User: The target is methylated-DNA--[protein]-cysteine S-methyltransferase from Microbulbifer.

Target sequence: MLFYQEFDTPVGQVIVAADQSSLAALCFASAIDQNRIEPSWQQHGTPLLLRCHEQLQQYFRRERREIDLPCRHVGTEFQKMVWRKLRDIPFGQTWTYGQLAHSLGRPESVRAVGQAIRANPLPIILPCHRVIGSDNSIKGHPGGAAVKESLLNFEAFGFG

Starting nanobody, numbered sequentially along the chain: EVQLVESGGGLVQPGGSLRLSCAASGFTFSLYVLSWVRQAPGKGLEWVSYISPNGAYTNYADSVKGRFTISRDNSKNTLYLQMNSLRAEDTASYYCARFIIPDKNGGVWGQGTLVTVSS

Computed backbone of the complex, before any changes:
Amino acid sequence: MLFYQEFDTPVGQVIVAADQSSLAALCFASAIDQNRIEPSWQQHGTPLLLRCHEQLQQYFRRERREIDLPCRHVGTEFQKMVWRKLRDIPFGQTWTYGQLAHSLGRPESVRAVGQAIRANPLPIILPCHRVIGSDNSIKGHPGGAAVKESLLNFEAFGFG
Amino acid sequence: EVQLVESGGGLVQPGGSLRLSCAASGFTFSLYVLSWVRQAPGKGLEWVSYISPNGAYTNYADSVKGRFTISRDNSKNTLYLQMNSLRAEDTASYYCARFIIPDKNGGVWGQGTLVTVSS
């Protein structure tokens, strides 16, 4: 059973879903035509979702560098490997898709890494926005290019 | 082609005011968080302020809070920075940014406009 809440953020409304113990999904309302809200989800402000909202507010107020809450991942073993690795990219830094692939021991899997990035179920929380092209180009993101650029903008100068 | 062009800089006395403008073209302005950043002579880039796409969220660096106001007019594709109670330490080149890539020299930002605060 997943519960969800909608939160207003500087990058638009987001929908966050969780079970009793773990965050499961974060969706952008601007990308809702991908139909990310499942009929089985119940709208309910659980303690975990309320903590998630608080940490998202802190992130966008530049009071926090990461969302530190338990997450669950549903996907292929390769996707989960990529998603777990995203947390190693520090706030205010970026890696290229190639750097991420190399860090996984999979240097020839750059295209597949990109596909996993676009399939990230928990953007912002798993910071896929910190992965960019080797030419500094902005590529796919679950919230679209404008959201990804906005998140990079928030992080460009750290807390300093 | 994407362009951000800052204007409105100049020489001003301490305590004075300036209004900076940033004219944007080549992209859908209303979809983006936009920011002002600045660089004092011989210093690194410093974030000043951001504004959300619809203008509902703004935030400021502590050094300018209460003195500067960010705003946008989505019908004119223009970002503004109203700077009041200017101080010598506000002397810098001011840049309008759609994004700046952290830890790198990349992103989409303008050429800047110089603000000099001097007696």
């Amino acid at each position: 059973m997943l519960f969800y809440q909608e939160f207003d953020t500087p990058v638009g409304q987001v929908i966050v879903a969780a079970d009793q113990s773990s965050l499961a999904a974060l969706c952008f309302a601007s990308a809702i035509d991908q139909n990310r809200i499942e009929p089985s989800w119940q709208q309910h402000g659980t303690p975990l979702l309320l903590r998630c909202h608080e940490q998202l507010q802190q992130y966008f107020r530049r009071e926090r560098r990461e969302i530190d809450l338990p997450c669950r991942h549903v996907g292929t073993e390769f996707q989960k490997m990529v998603w777990r690795k995203l947390r190693d990219i520090p706030f205010g830094q970026t890696w290229t898709y190639g750097q991420l692939a190399h860090s996984l021991g999979r240097p020839e899997s750059v295209r597949a890494v990109g596909q996993a990035i676009r399939a990230n179920p928990l953007p912002i929380i798993l910071p896929c926005h910190r992965v960019i092209g080797s030419d500094n180009s902005i590529k796919g993101h679950p919230g679209g290019a404008a959201v990804k650029e906005s998140l990079l903008n928030f992080e460009a100068f750290g807390f300093g | 082609e994407v362009q951000l062009v800052e204007s409105g800089g100049g020489l001003v006395q301490p305590g004075g005011s300036l209004r900076l403008s940033c004219a944007a073209s080549g992209f859908t302005f209303s979809l983006y968080v936009l920011s002002w950043v600045r660089q004092a002579p011989g210093k690194g880039l410093e974030w000043v302020s951001y504004i959300s796409p619809n203008g509902a969220y703004t935030n400021y660096a502590d050094s300018v809070k209460g003195r500067f106001t960010i705003s946008r007019d989505n019908s004119k594709n223009t970002l503004y920075l109203q700077m009041n109670s200017l101080r010598a330490e506000d002397t810098a080149s001011y840049y309008c940014a759609r994004f700046i890539i952290p830890d790198k020299n990349g992103g989409v930002w303008g050429q800047g406009t110089l603000v000099t605060v001097s007696s």

Advisor: Every structure and every effect on binding described here is predicted by computation, not measured.

User: What do L34H, Y57L and D103N do to the starting nanobody?

Advisor: They are expected to reduce affinity. In CDR2, L57 still rests on target T9 and P10 but loses tyrosine's hydrogen bond to D8. In CDR3, N103 gives up aspartate's hydrogen bonds to target T94. These losses may matter more than the CDR1 change, since L34 only grazes target N153. The start remains the running best.

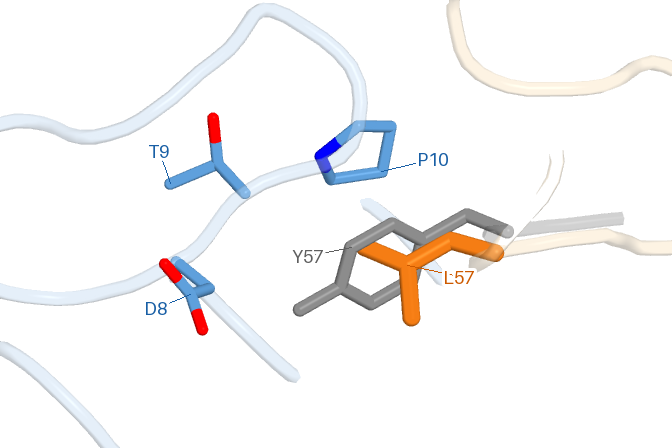
Y57L beside target D8, T9 and P10, with the old side chain gray, the new one orange and target residues blue. Throughout, dashed lines are the polar contacts of just the one model drawn; some don't hold up in repeat predictions, and the text doesn't count them.

User: What about Y32D, Y50W and P102R?

Advisor: This design is expected to reduce affinity sharply and is dropped. Originally, Y32 lies against target A146 and E149, Y50 hydrogen-bonds to the target's F60 backbone, and P102 meets target G92, T94, L152 and A156. The variant cannot be placed reliably, so its contacts are unknown.

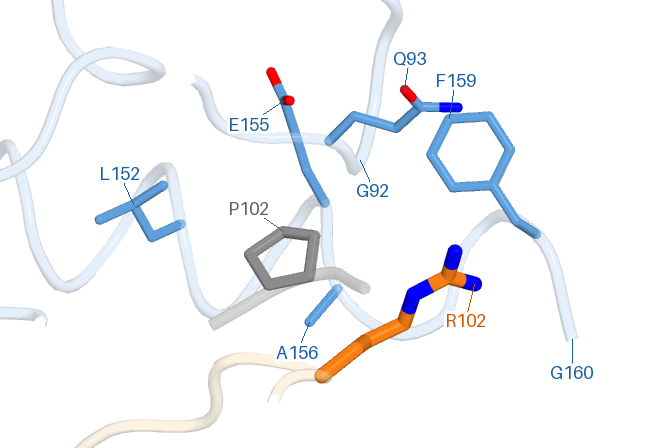
P102R with target G92, Q93, L152, E155, A156, F159 and G160.

User: And Y57F with F99R?

Advisor: The pair is expected to enhance affinity. F57 keeps a ring against target D8, T9 and P10, though without the hydrogen bond. In CDR3, R99 retains phenylalanine's contacts with target I138 and E149 but not L152 and N153. A positive charge near the acidic E149 may help, although neither substitution is tested alone. Both enter the running best.

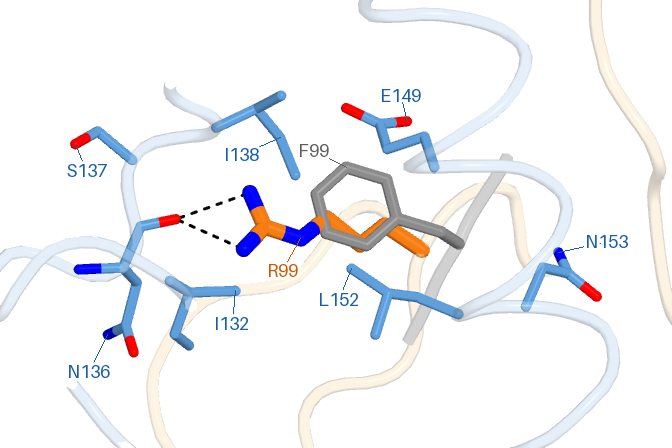
F99R among target N136, I138, E149, L152 and N153.

User: What happens on adding Y32F, I100P and N105L?

Advisor: Predicted affinity rises, and all three carry forward. In CDR3, P100 touches target N153, A156 and F157, where isoleucine meets only A156. Proline may also steady the loop. F32 preserves the CDR1 contacts with target A146 and E149, while L105 loses a backbone hydrogen bond to target N136 and binder P102 leaves target T94. The credit belongs to the set.

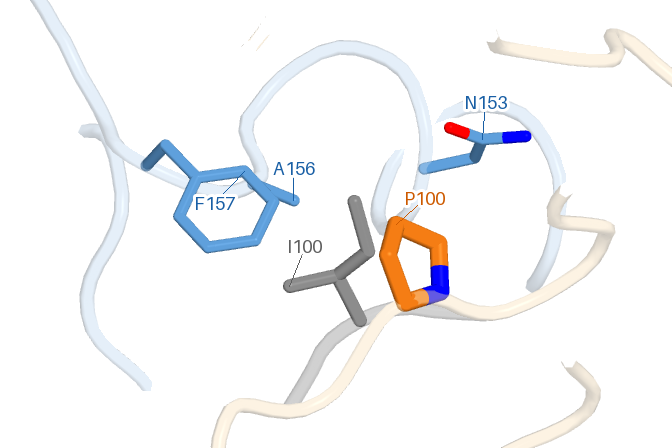
I100P next to target N153, A156 and F157.

User: How do F32L and L34I fare in CDR1?

Advisor: They are expected to reduce affinity, so the running best stands. L32 meets target A146 and E149 as phenylalanine does, and position 34 still just brushes target N153. The contacts do not explain the decline.

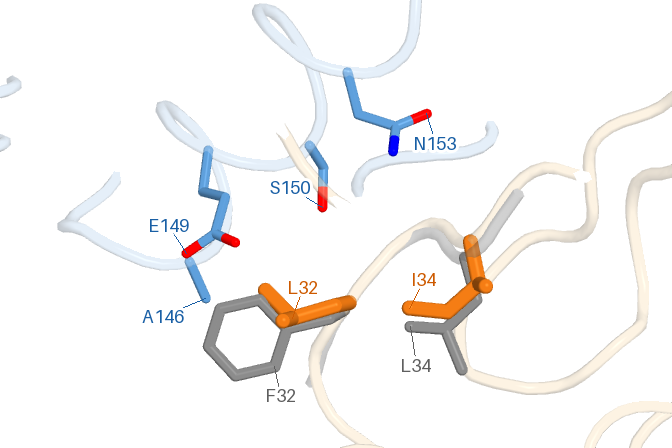
F32L and L34I with target A146, E149, S150 and N153.

User: What comes of F32Y with F57W?

Advisor: Expected affinity is essentially unchanged, and neither is adopted. Either ring at binder position 32 covers target A146 and E149. W57 hydrogen-bonds to target D8 and reaches F60 as well as T9 and P10, yet the design gains nothing evident from these additions.

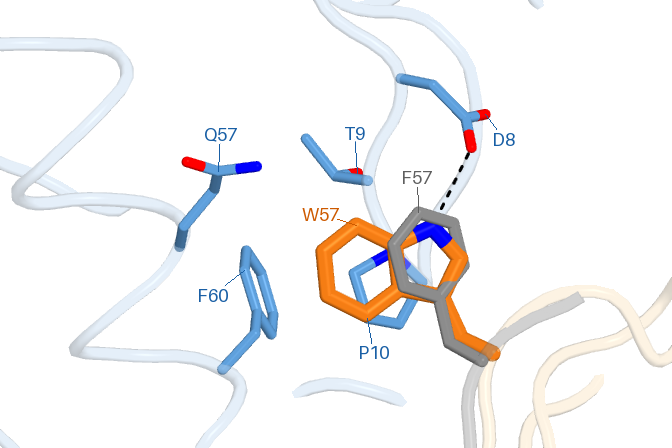
F57W near target D8, T9, P10, Q57 and F60.

User: How about V33Q, R99L and P100Y?

Advisor: A large reduction in affinity is expected, and the design is set aside. Q33 loses the CDR1 backbone hydrogen bonds to target S150 and N153. L99 lacks the bond that R99 makes to the target's N136 backbone in the running best. Y100 gains a backbone bond to target N153, but the nanobody shifts, separating its S35 from N153 and its L45 from target F157. The larger side chains at 33 and 100 may not fit the earlier arrangement.

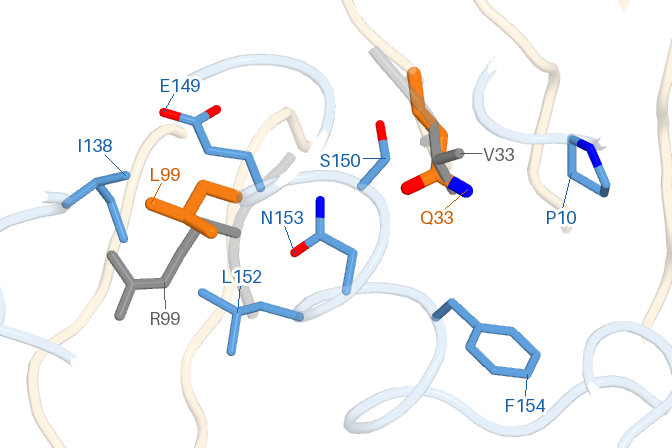
R99L and V33Q with target I138, E149, S150, L152, N153 and F154.

User: What is the effect of L34Y, S35T and P53T?

Advisor: Together they are expected to reduce affinity greatly, and none is kept. In CDR1, Y34 stays marginal and T35 preserves the hydrogen bond to target N153. In CDR2, T53 gains a bond between its backbone and that of target P10. Framework W47 loses contact with target R62, but that hardly explains so large a decline.

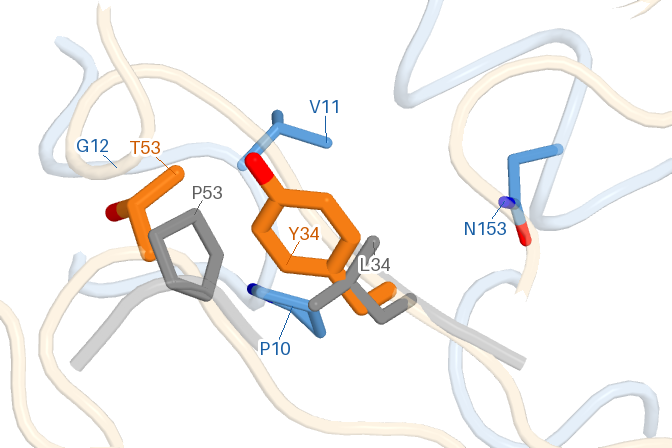
P53T and L34Y with target P10, V11, G12 and N153.

User: And F57L with G106Y?

Advisor: Predicted affinity falls steeply, leaving the running best as it is. No dependable binding arrangement emerges. Leucine removes the ring lying on target D8, T9 and P10, while tyrosine replaces a CDR3 glycine that scarcely reaches target N136. The loop might need glycine's flexibility, but the two effects cannot be separated.

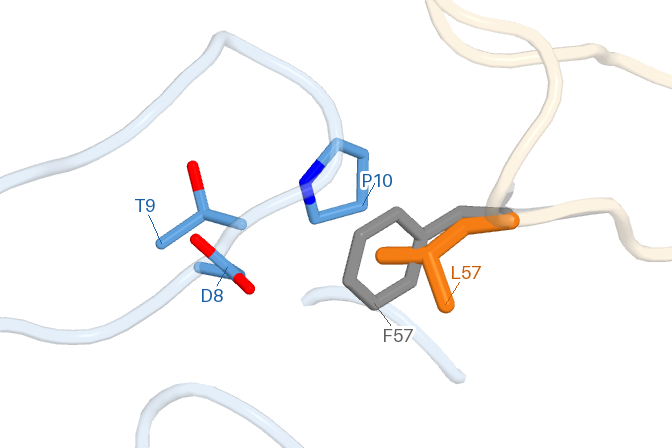
F57L laid onto the earlier design's pose, beside target D8, T9 and P10.

User: What do S35R and P100F give?

Advisor: They are expected to reduce affinity severely and are discarded. In the running best, S35 hydrogen-bonds to target N153, and P100 nestles against N153, A156 and F157. The variant has no trustworthy placement, so crowding by the two larger side chains is only an inference.

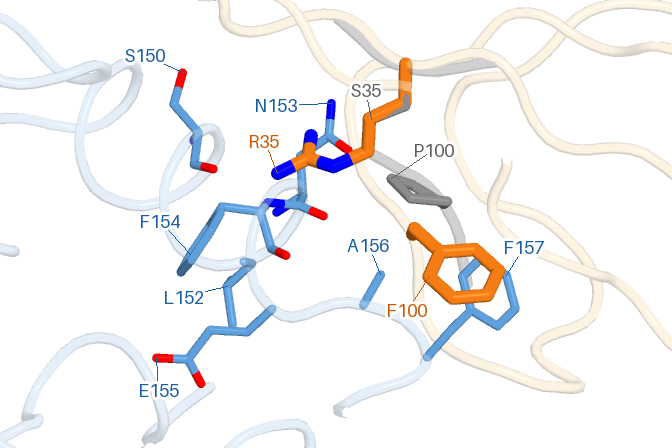
P100F and S35R laid onto the earlier design's pose, near target N153, A156 and F157.

User: How does F57W do alongside R99F?

Advisor: Much lower affinity is expected, so F57 and R99 stay. W57 again bonds to target D8 and reaches F60. F99 touches target I138 and L152 but loses arginine's contact with E149 and its bond to the N136 backbone. Since W57 is tolerated alongside F32Y, R99F is the likelier cause.

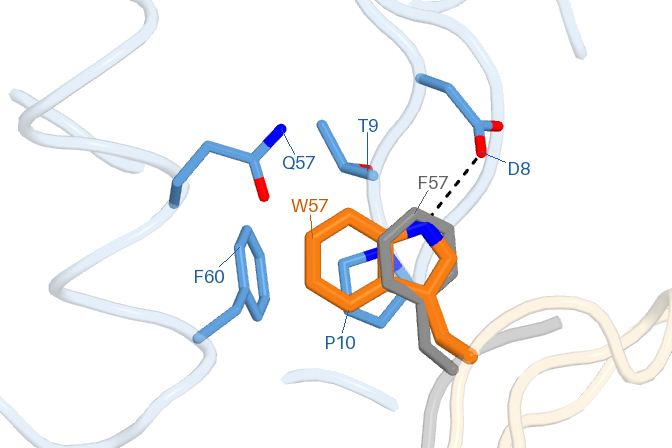
F57W with target D8, T9, P10, Q57 and F60.

User: What about A97K and R98K in CDR3?

Advisor: This pair is expected to reduce affinity drastically and is not retained. Binder A97 and R98 both hydrogen-bond through their backbones to target N153, and R98 forms a salt bridge with target E149. The variant's position is too uncertain to read contacts from. Lysine may be too long at 97, and at 98 it keeps the charge without arginine's flat, branched tip.

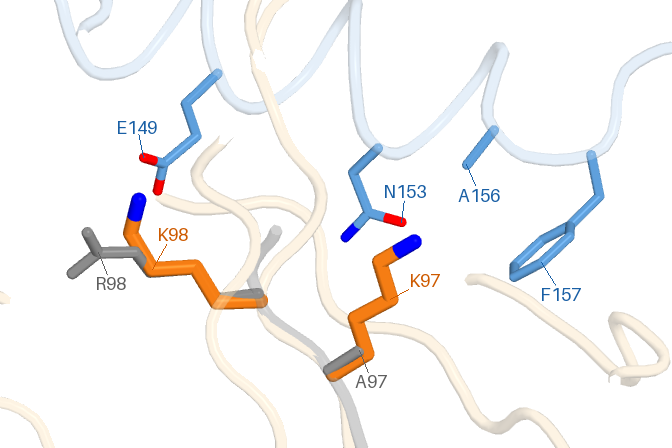
R98K and A97K laid onto the earlier design's pose, with target E149, N153, A156 and F157.

User: What happens with F32Y and V33L?

Advisor: They are expected to enhance affinity, and this design becomes the running best. L33 keeps the backbone bonds to target S150 and N153 while extending its packing from S150 to N153 and F154. Y32 meets the same target residues as F32. Elsewhere, binder L31 loosens from target A146, and binder N59 loses a bond to the target's R61 backbone. Leucine's longer reach plausibly explains the gain, though it is not tested alone.

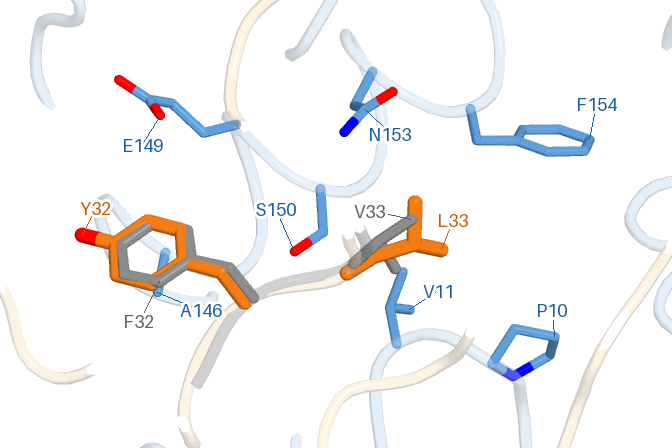
V33L and F32Y with target A146, E149, S150, N153 and F154.

User: And L33I, F57D and R98M?

Advisor: Affinity is expected to drop heavily, so none carries forward. The model offers no convincing complex. Methionine cannot reproduce the salt bridge from R98 to target E149, aspartate would put a negative charge near target D8, and isoleucine branches closer to the backbone than leucine. Any of these could contribute.

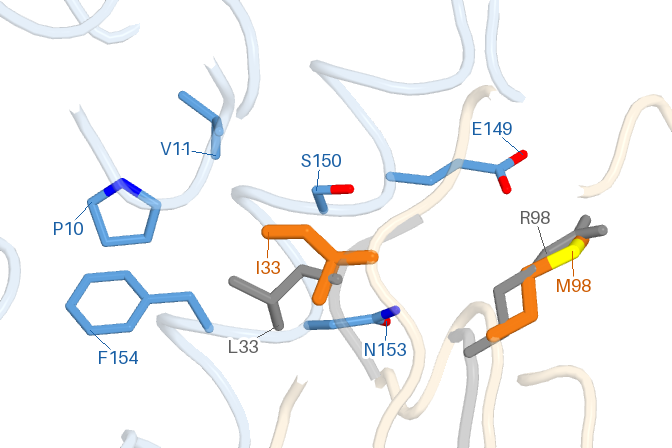
L33I and R98M near target E149, S150, N153 and F154.

User: How do S52T and R99Y compare with the running best?

Advisor: They are expected to reduce affinity substantially and are left out. In CDR2, T52 still touches target P10, but binder Y50 loses P10 and binder F57 loses target D8, perhaps because the added methyl disturbs its neighbours. Y99 keeps the bond to the target's N136 backbone and the contacts with E149 and L152, adding I138. Preserving that bond is thus not enough here, and arginine's charge may matter.

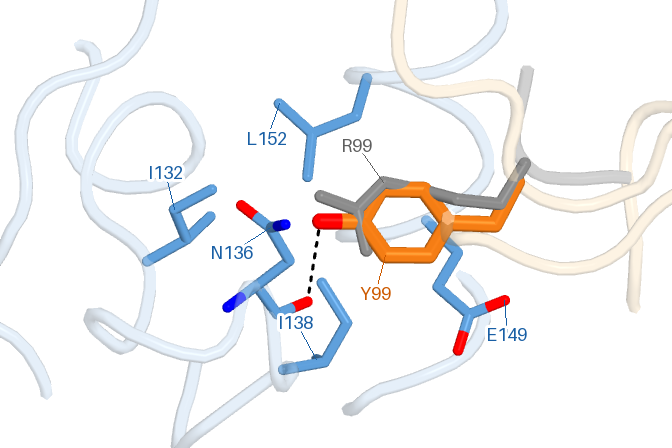
R99Y among target I132, N136, I138, E149 and L152.

User: What do Y50P and I101K do?

Advisor: A major loss of affinity is predicted, and the running best holds. Y50 spans target P10 and F154 and bonds to the F60 backbone, whereas P50 touches only target F157. Proline lacks both the aromatic ring and the hydroxyl, and may distort the start of CDR2. In CDR3, K101 hardly reaches target N136, against which isoleucine rests.

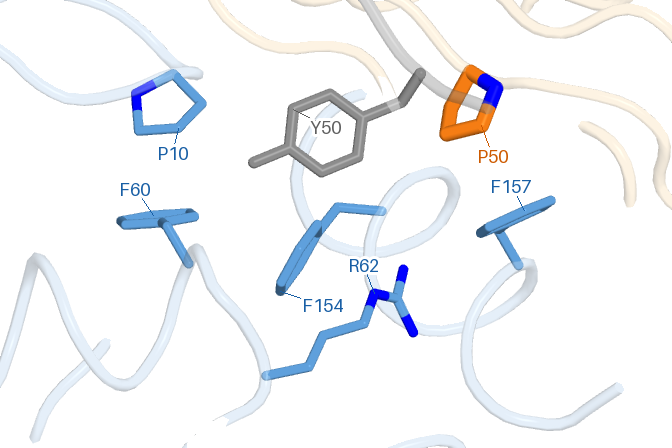
Y50P with target P10, F60, R62, F154 and F157.

User: What about L31M with R99H?

Advisor: These are expected to reduce affinity strongly, and neither is kept. In CDR1, M31 makes firmer contact with target A146, while binder W109 replaces binder P102 against target F157. H99 meets target I138 and E149 but loses L152 and the N136 backbone bond. Being shorter and mostly neutral, histidine may be a poor stand-in for arginine.

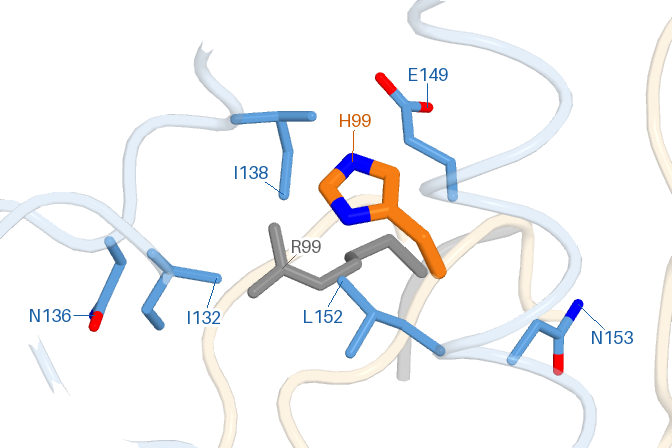
R99H among target N136, I138, E149, L152 and N153.

User: Which design is best overall?

Advisor: It carries V33L, Y57F, F99R, I100P and N105L, with position 32 back at its original tyrosine. Together these substitutions are expected to enhance affinity greatly over the start.

Its sequence: EVQLVESGGGLVQPGGSLRLSCAASGFTFSLYLLSWVRQAPGKGLEWVSYISPNGAFTNYADSVKGRFTISRDNSKNTLYLQMNSLRAEDTASYYCARRPIPDKLGGVWGQGTLVTVSS

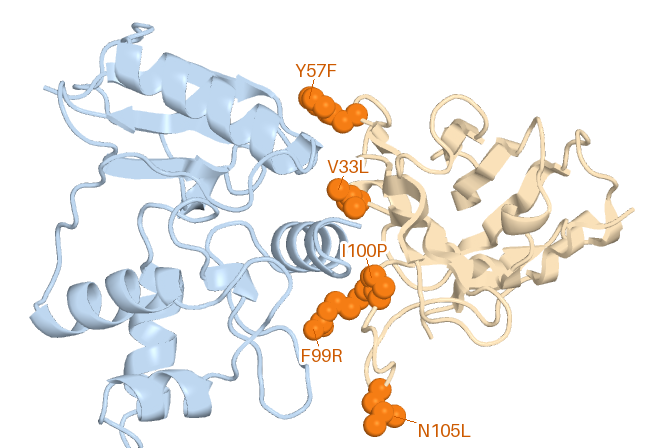
The whole final complex, with the target pale blue, the binder pale orange and side chains that differ from the start as orange spheres.

User: What does this target want from a binder?

Advisor: The predictions favor a close fit along the target's helical stretch from A146 to A156 and the adjoining F157. Target N153 hydrogen-bonds with the small binder S35 and the backbones of binder L33, A97 and R98. Around it, the favored binder has an aromatic ring at 32, leucine at 33 and proline at 100. Its framework V37, L45 and W47 join P100 and P102 in giving target F157 nonpolar surroundings.

Near target E149, the predictions favor arginine at both 98 and 99, the first forming a salt bridge and the second reaching the target's N136 backbone. In CDR2, they favor tyrosine at 50 for target F60 and F154, and an aromatic ring at 57 over target D8, T9 and P10.

They argue against replacing either arginine, adding bulk at binder positions 35, 97 or 100, or removing the aromatic rings at 32, 50 and 57. Because the substitutions come in groups, each of these single-position preferences remains an inference.